# Exploring a nanobody interface with a TPR-repeat protein

The target is a TPR-repeat protein from Methanothrix: MAKEDTAGYWLNKGNESREMAINEMQNQTAREIFLQEAREAYDKAIEIDPQSASAWFKKGELQIDFLGNYEEALNAFNKSIQINPQFADAWYQKGKTLTGYGDFEEALESYNKSLEINPNSSDAWYWKAGVLAELNRHEEAIPAYDKAIELDPTQASYWLDRGGALNRLNRTEGANASFTRAVELCDEAIEQNPKSIMAWQGKGTAFYHLERLNESIQCFDKVIELAPMYYRSYYYKGKALQDLGREVEAEELFARSKELGGI

Starting nanobody, numbered sequentially along its chain: QVQLVESGGGLVQAGGSLRLSCAASRSGFKILVMGWYRQAPGKQRELVADITNNGVTLYADSVKGRFTIARDNAKNTAYLQMNSLKPEDTAVYYCNAIAEMFYQKELWGQGTQVTVSS

Here is the predicted structure of the unmutated complex.
Amino acid sequence: MAKEDTAGYWLNKGNESREMAINEMQNQTAREIFLQEAREAYDKAIEIDPQSASAWFKKGELQIDFLGNYEEALNAFNKSIQINPQFADAWYQKGKTLTGYGDFEEALESYNKSLEINPNSSDAWYWKAGVLAELNRHEEAIPAYDKAIELDPTQASYWLDRGGALNRLNRTEGANASFTRAVELCDEAIEQNPKSIMAWQGKGTAFYHLERLNESIQCFDKVIELAPMYYRSYYYKGKALQDLGREVEAEELFARSKELGGI
Amino acid sequence: QVQLVESGGGLVQAGGSLRLSCAASRSGFKILVMGWYRQAPGKQRELVADITNNGVTLYADSVKGRFTIARDNAKNTAYLQMNSLKPEDTAVYYCNAIAEMFYQKELWGQGTQVTVSS
Repeated sequence: MAKEDTAGYWLNKGNESREMAINEMQNQTAREIFLQEAREAYDKAIEIDPQSASAWFKKGELQIDFLGNYEEALNAFNKSIQINPQFADAWYQKGKTLTGYGDFEEALESYNKSLEINPNSSDAWYWKAGVLAELNRHEEAIPAYDKAIELDPTQASYWLDRGGALNRLNRTEGANASFTRAVELCDEAIEQNPKSIMAWQGKGTAFYHLERLNESIQCFDKVIELAPMYYRSYYYKGKALQDLGREVEAEELFARSKELGGI
Repeated sequence: QVQLVESGGGLVQAGGSLRLSCAASRSGFKILVMGWYRQAPGKQRELVADITNNGVTLYADSVKGRFTIARDNAKNTAYLQMNSLKPEDTAVYYCNAIAEMFYQKELWGQGTQVTVSS
């Protein structure tokens, strides 16, 4: 049997072509050729072995990571799951794909399946909690955030969003503890990289919720310096100014935020 | 997982042109801002150009009129057309993106060397 007669050969070829596309630094045309080669190789692997959950999964990843085709990615993940219903990563990626397009109830089902198979993914717990929060199910979101934090307590976003959910439930003491922990993690990130846009934004957001409004404004000013087109910093600075009673200044920041694509 | 894939750098004569590209995946994130920063040896990283998903652009004063940023939202890809290049443009150019879902995430490419000979 020639090597090119096996699904394994084409799966490896697809993986190699995908890696070449990732590593192509100087030639957009070459990168697109490698992505097309990867797509064709995964399709060939599927043609040879239509029951390869791995080949369907890799096709789905290529679609969502590089080609931006939501429907093709979702179809490929669904086929991977049909072939191997115990493929936690395929359920997880299906959930993230659905979340990105606002299908929150179906995304939640997919994350639950992923976590049933592999309960040790802090990211899967966090995405589940986030979807529950989007569905306004904050009481259910808290245990999921807690699990994400237990598995990886170093992610400031986990603490920030837990704090937000607790605030929605009027659990102010717990929310403030979460926001305080988020500030500490953001400080550690800023020490490692003083130009970290997301660490400054997270710190400012946590200070805003802690009612430390002037400190939050200082953080958002740093974000604006680093990323002047990022509308969220203007929006949150506006909220802090508004809470301080500086309405005219707040209106200017809200207008800038809207101009940049925000609310 | 959201990734940035950069291309387009290299060596060029002064007065020449290069086009950089940067593609972002769509792993459940909305890509709000895409753009480039650059860092010459011994200097701080500086903004070159940004573009929002609704098409608002920002350019550093040093590149206005010479560089053009554009974005293809269907491909989650930004392009930086660099014309009339000068030796002062020599730097590592880093693609940057700000993505959002439940939280905001900053993404950086590995960097692309641009060298402009005199």

All structures and binding effects described here are computed predictions, not experimental measurements.

## Candidate 1: S27E, V56R and M101I

What happens when each of the nanobody's binding loops, CDR1, CDR2 and CDR3, receives a change?

Prediction: Together, S27E, V56R and M101I are expected to hurt greatly. In the parent sequence, Ser27 grazes target Ile64, Lys96 and Trp127, Val56 meets target Met229, and Met101 lies against target Thr99, Gly100 and Trp127. The candidate cannot be placed reliably on the target, and no single change can be blamed.

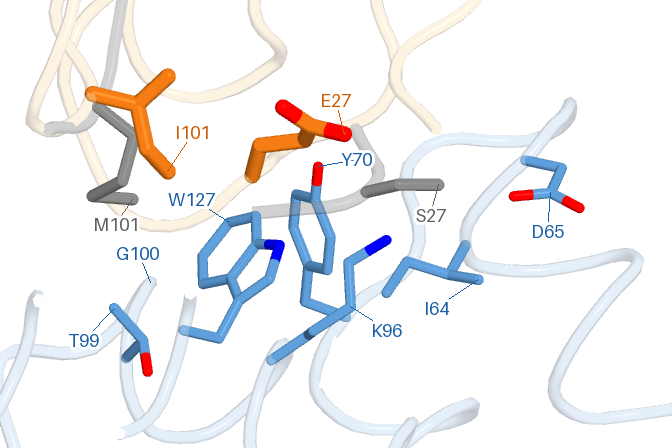
S27E and M101I near target Ile64, Lys96, Thr99 and Trp127, with old side chains gray, new ones orange and target residues blue. These views use one predicted model apiece and draw its polar contacts as dashes; the text counts only contacts that most of the models share.

## Candidate 2: E106G

How does removing a CDR3 glutamate side chain affect the design?

Prediction: With E106G, predicted affinity decreases sharply. Binder Glu106 rests against target Ile197, whereas the glycine version has no dependable bound model. Losing that contact and loosening the loop may both matter.

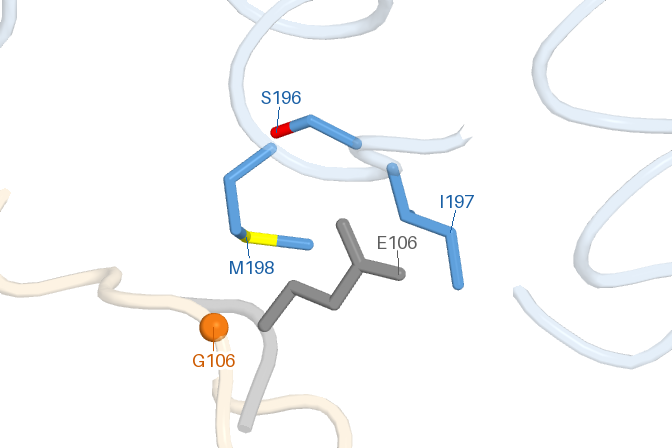
E106G with target Ser196, Ile197 and Met198.

## Candidate 3: D50A, V56Q and Y103L

What follows from altering CDR2 while exchanging a CDR3 tyrosine for leucine?

Prediction: D50A, V56Q and Y103L bring a large decrease in predicted affinity. Binder Asp50 and Val56 originally touch target Met229, and binder Tyr103 meets target Tyr126 and Ser157. Either patch could be disrupted, but the new arrangement is too uncertain to tell.

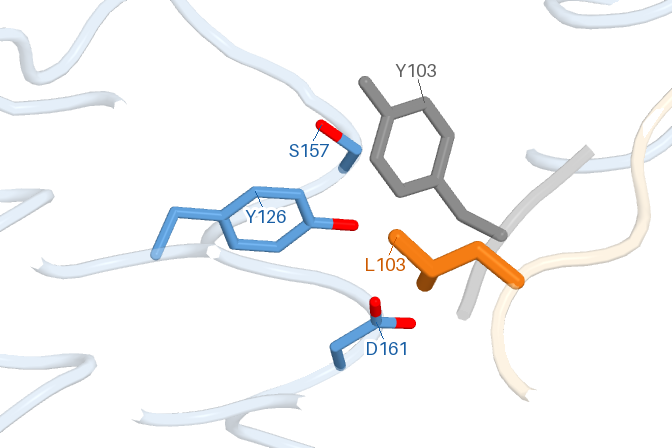
Y103L with target Tyr126, Ser157 and Asp161.

## Candidate 4: E100Q

What if binder position 100 keeps its shape but becomes neutral?

Prediction: E100Q is expected to hurt badly. Glu100, in CDR3, forms a salt bridge with target Arg232, and with glutamine no convincing complex emerges. Because the two side chains are so similar in size, the negative charge is probably what counts.

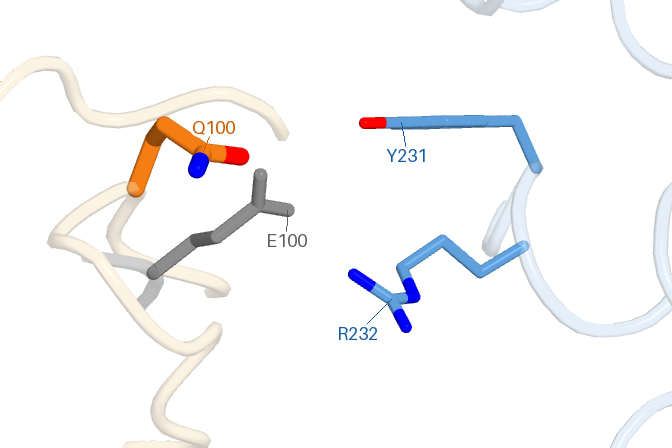
E100Q with target Tyr231 and Arg232.

## Candidate 5: N54L

How does leucine compare with asparagine in CDR2?

Prediction: N54L decreases predicted affinity. Binder Asn54 hydrogen-bonds to the backbone of target Glu259, while leucine instead leans on target Gly261. Exposed backbone offers polar partners that a hydrocarbon side chain cannot satisfy, which may explain the loss.

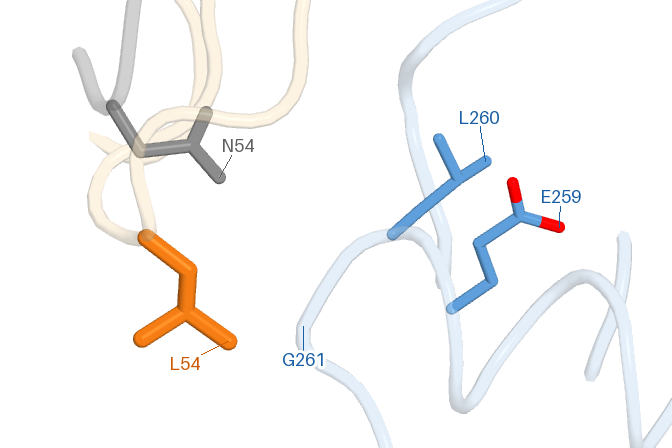
N54L with target Glu259, Leu260 and Gly261.

## Candidate 6: I98H

What does a polar ring do near the start of CDR3?

Prediction: Modelled affinity decreases steeply with I98H. Binder Ile98 sits against target Tyr230, and the histidine version finds no trustworthy placement. A branched hydrocarbon plausibly fits this aromatic surface better than a flat, polar ring.

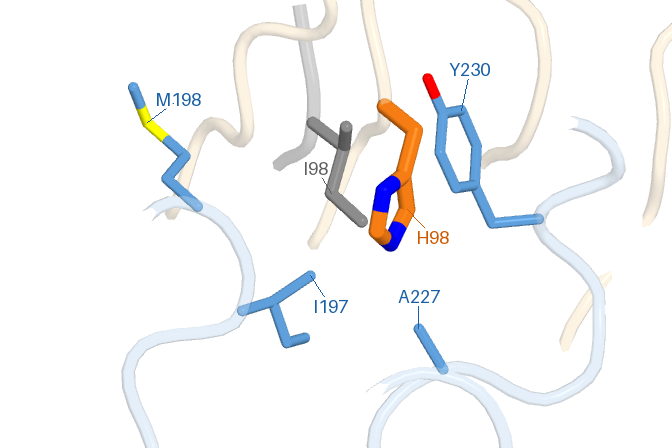
I98H with target Ile197, Met198, Ala227 and Tyr230.

## Candidate 7: G28S, N54R and Y103V

How does the nanobody respond to larger residues at 28 and 54 and a smaller one at 103?

Prediction: The combination of G28S, N54R and Y103V is expected to hurt severely. It alters binder residues that skim target Gly100, bond to the Glu259 backbone, and contact Tyr126 and Ser157, respectively. The new contacts cannot be modelled reliably, and the effects cannot be separated.

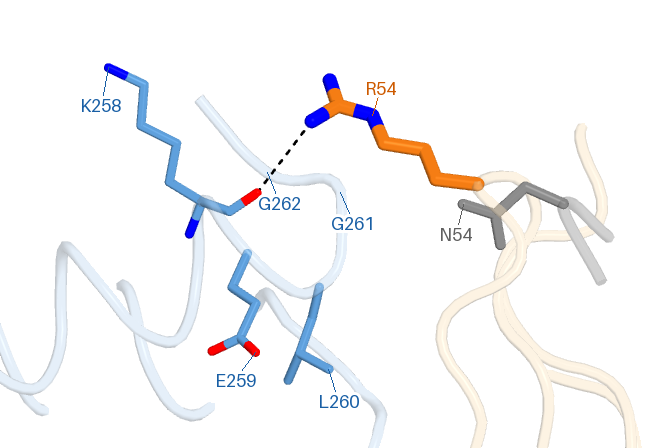
N54R with target Lys258, Glu259, Leu260 and Gly261.

## Candidate 8: M101R

What comes of placing a positive charge at binder position 101?

Prediction: M101R is expected to hurt. Arginine forms a salt bridge with target Glu134 but gives up methionine's contacts with target Thr99, Gly100 and Trp127. Elsewhere, binder Glu106 gains hydrogen bonds, while binder Phe102 and Gln104 lose some packing. The new polar interactions apparently do not repay these losses.

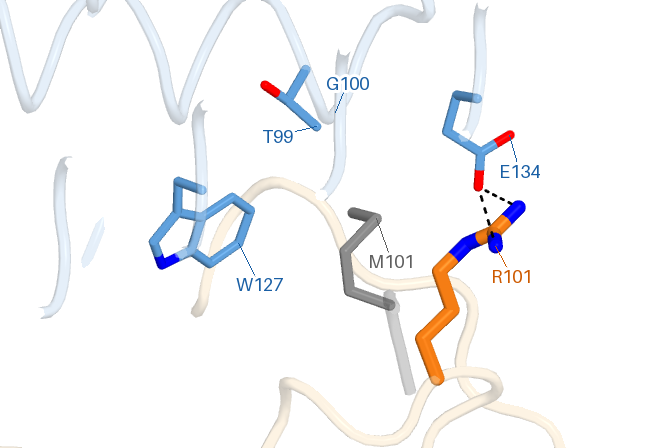
M101R with target Thr99, Gly100, Trp127 and Glu134.

## Candidate 9: Q104P

The parent sequence is still the starting design. What does proline do to its CDR3?

Prediction: Q104P greatly increases predicted affinity and is carried forward. Glutamine contacts target Met198, Tyr230 and Arg232, whereas proline meets target Gln201 and Tyr230. Binder Glu100 now also touches and hydrogen-bonds to target Tyr230, and binder Phe102 trades target Thr99 and Glu134 for Tyr126. Proline restricts backbone motion, so it may hold the loop in a shape that suits this surface.

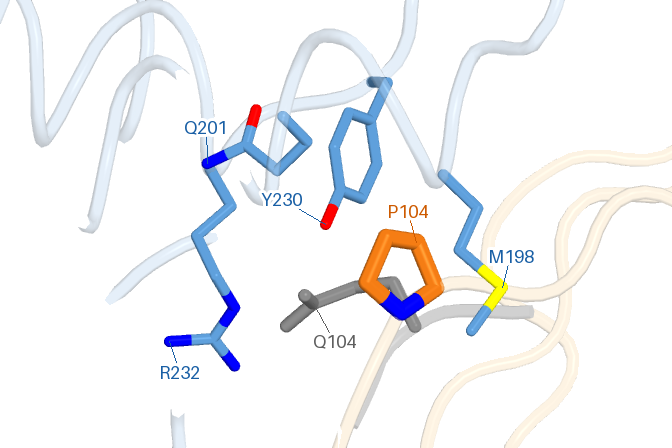
Q104P with target Met198, Gln201, Tyr230 and Arg232.

## Candidate 10: F102N

How does a small amide perform in place of CDR3's phenylalanine?

Prediction: Under F102N, predicted affinity decreases. The ring lies against target Tyr126, Trp127 and Gly130, but asparagine only brushes Tyr126 and Asp161. Binder Tyr103 gains a hydrogen bond to target Asp161, seemingly too little to offset the missing aromatic surface.

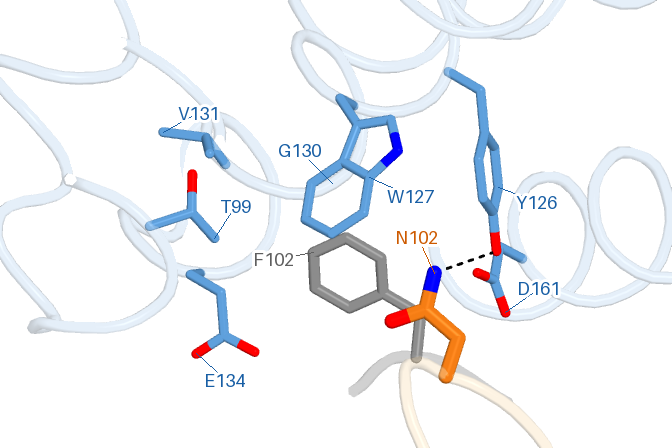
F102N with target Tyr126, Trp127, Gly130 and Asp161.

## Candidate 11: K30R, N53G and A99M

What is the joint effect of arginine in CDR1, glycine in CDR2 and methionine in CDR3?

Prediction: K30R, N53G and A99M are expected to help, and all join the parent sequence. Unlike lysine, Arg30 engages the target, hydrogen-bonding to its Gly261 backbone. Binder position 53 loses a faint contact with target Leu260, and neither Ala99 nor Met99 consistently reaches the target. The nanobody framework also gains hydrogen bonds to target Ile64 and Asp65. These bonds may contribute, but no one change can take the credit.

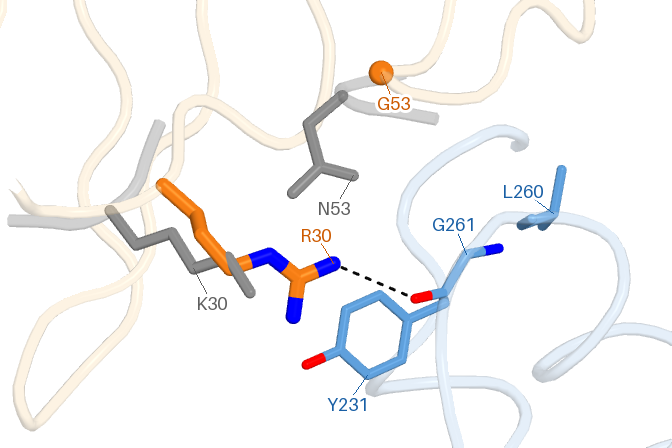
K30R and N53G with target Tyr231, Leu260 and Gly261.

## Candidate 12: N54I

With glycine now next door, how does isoleucine fare at binder position 54?

Prediction: N54I is expected to hurt. Isoleucine touches target Leu260 and Gly261 but forfeits the bond to the Glu259 backbone, as leucine does. Binder Arg30 also comes close to target Arg232, possibly adding repulsion.

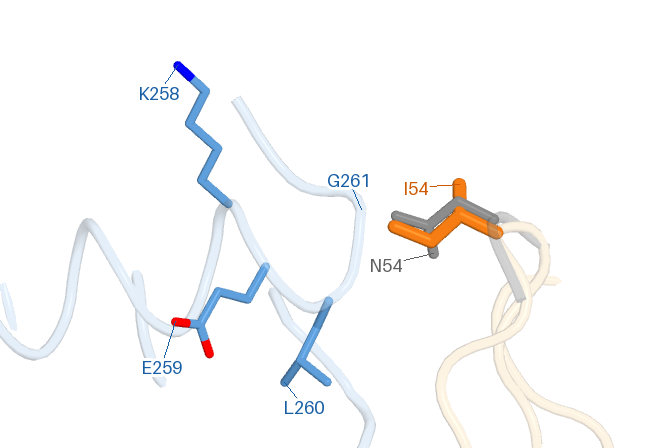
N54I with target Glu259, Leu260 and Gly261.

## Candidate 13: K105E

What results from reversing a charge in CDR3?

Prediction: Modelled affinity increases with K105E, which is kept. Neither lysine nor glutamate makes lasting contact with the target, so direct contacts do not explain the gain. The effect may be indirect: binder Met101 picks up target Thr99 and Phe104, although binder Phe102 loses some packing.

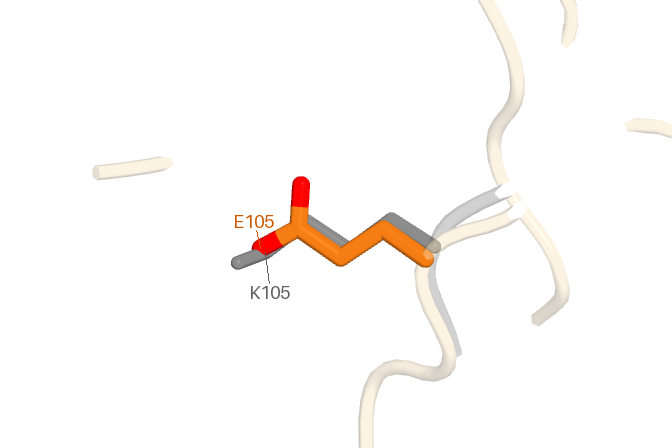
K105E, with no target residue near enough to draw.

## Candidate 14: G28M

What if CDR1's glycine acquires a long side chain?

Prediction: G28M strongly decreases predicted affinity. Glycine scarcely reaches target Gly100, while methionine contacts target Ile64, Tyr70, Lys96 and Gly100 and bonds through its backbone to Tyr70. However, the framework contacts shift, and binder Gln3 and Ser25 lose their hydrogen bonds to target Asp65 and Ile64. The extra bulk may push the nanobody out of a better fit.

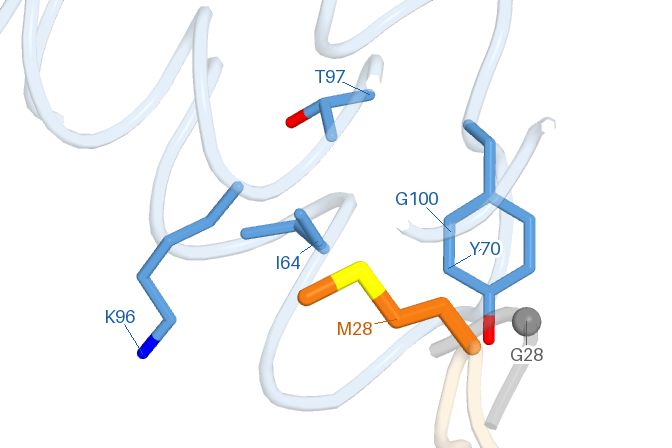
G28M with target Ile64, Tyr70, Lys96 and Gly100.

## The resulting design and its lessons

The best design carries K30R, N53G, A99M, Q104P and K105E. Its interface is modelled with confidence, and its predicted affinity is far above that of the starting nanobody.

Final sequence: QVQLVESGGGLVQAGGSLRLSCAASRSGFRILVMGWYRQAPGKQRELVADITGNGVTLYADSVKGRFTIARDNAKNTAYLQMNSLKPEDTAVYYCNAIMEMFYPEELWGQGTQVTVSS

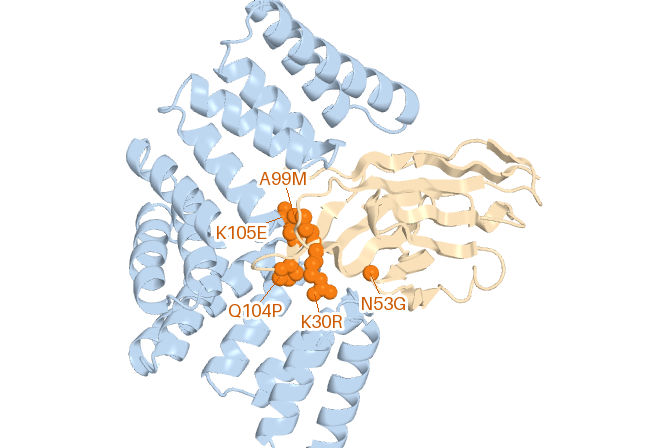
The final complex, with the target pale blue, the binder pale orange and side chains that differ from the start as orange spheres.

The predictions favor an interface built around the binder's CDR3. It pairs nonpolar Ile98 with target Tyr230, acidic Glu100 with target Arg232, and hydrophobic Met101 and Phe102 with the patch around target Trp127. Proline is favored at binder position 104, and glutamate at 105 and 106.

Outside that loop, the predictions favor asparagine at binder position 54, bonding to the target's Glu259 backbone, and glycine over methionine at 28. Binder Arg30, Gly53 and Met99 are supported only as a group. Binder Asp50, Val56 and Tyr103 retain their contacts, but none is tested alone.

Changes to avoid in the binder include neutralizing Glu100, making 98, 101 or 102 polar, making 54 hydrophobic, removing the side chain at 106 and adding a bulky one at 28. A new salt bridge or more packing can still lower predicted affinity when existing interactions are lost in exchange.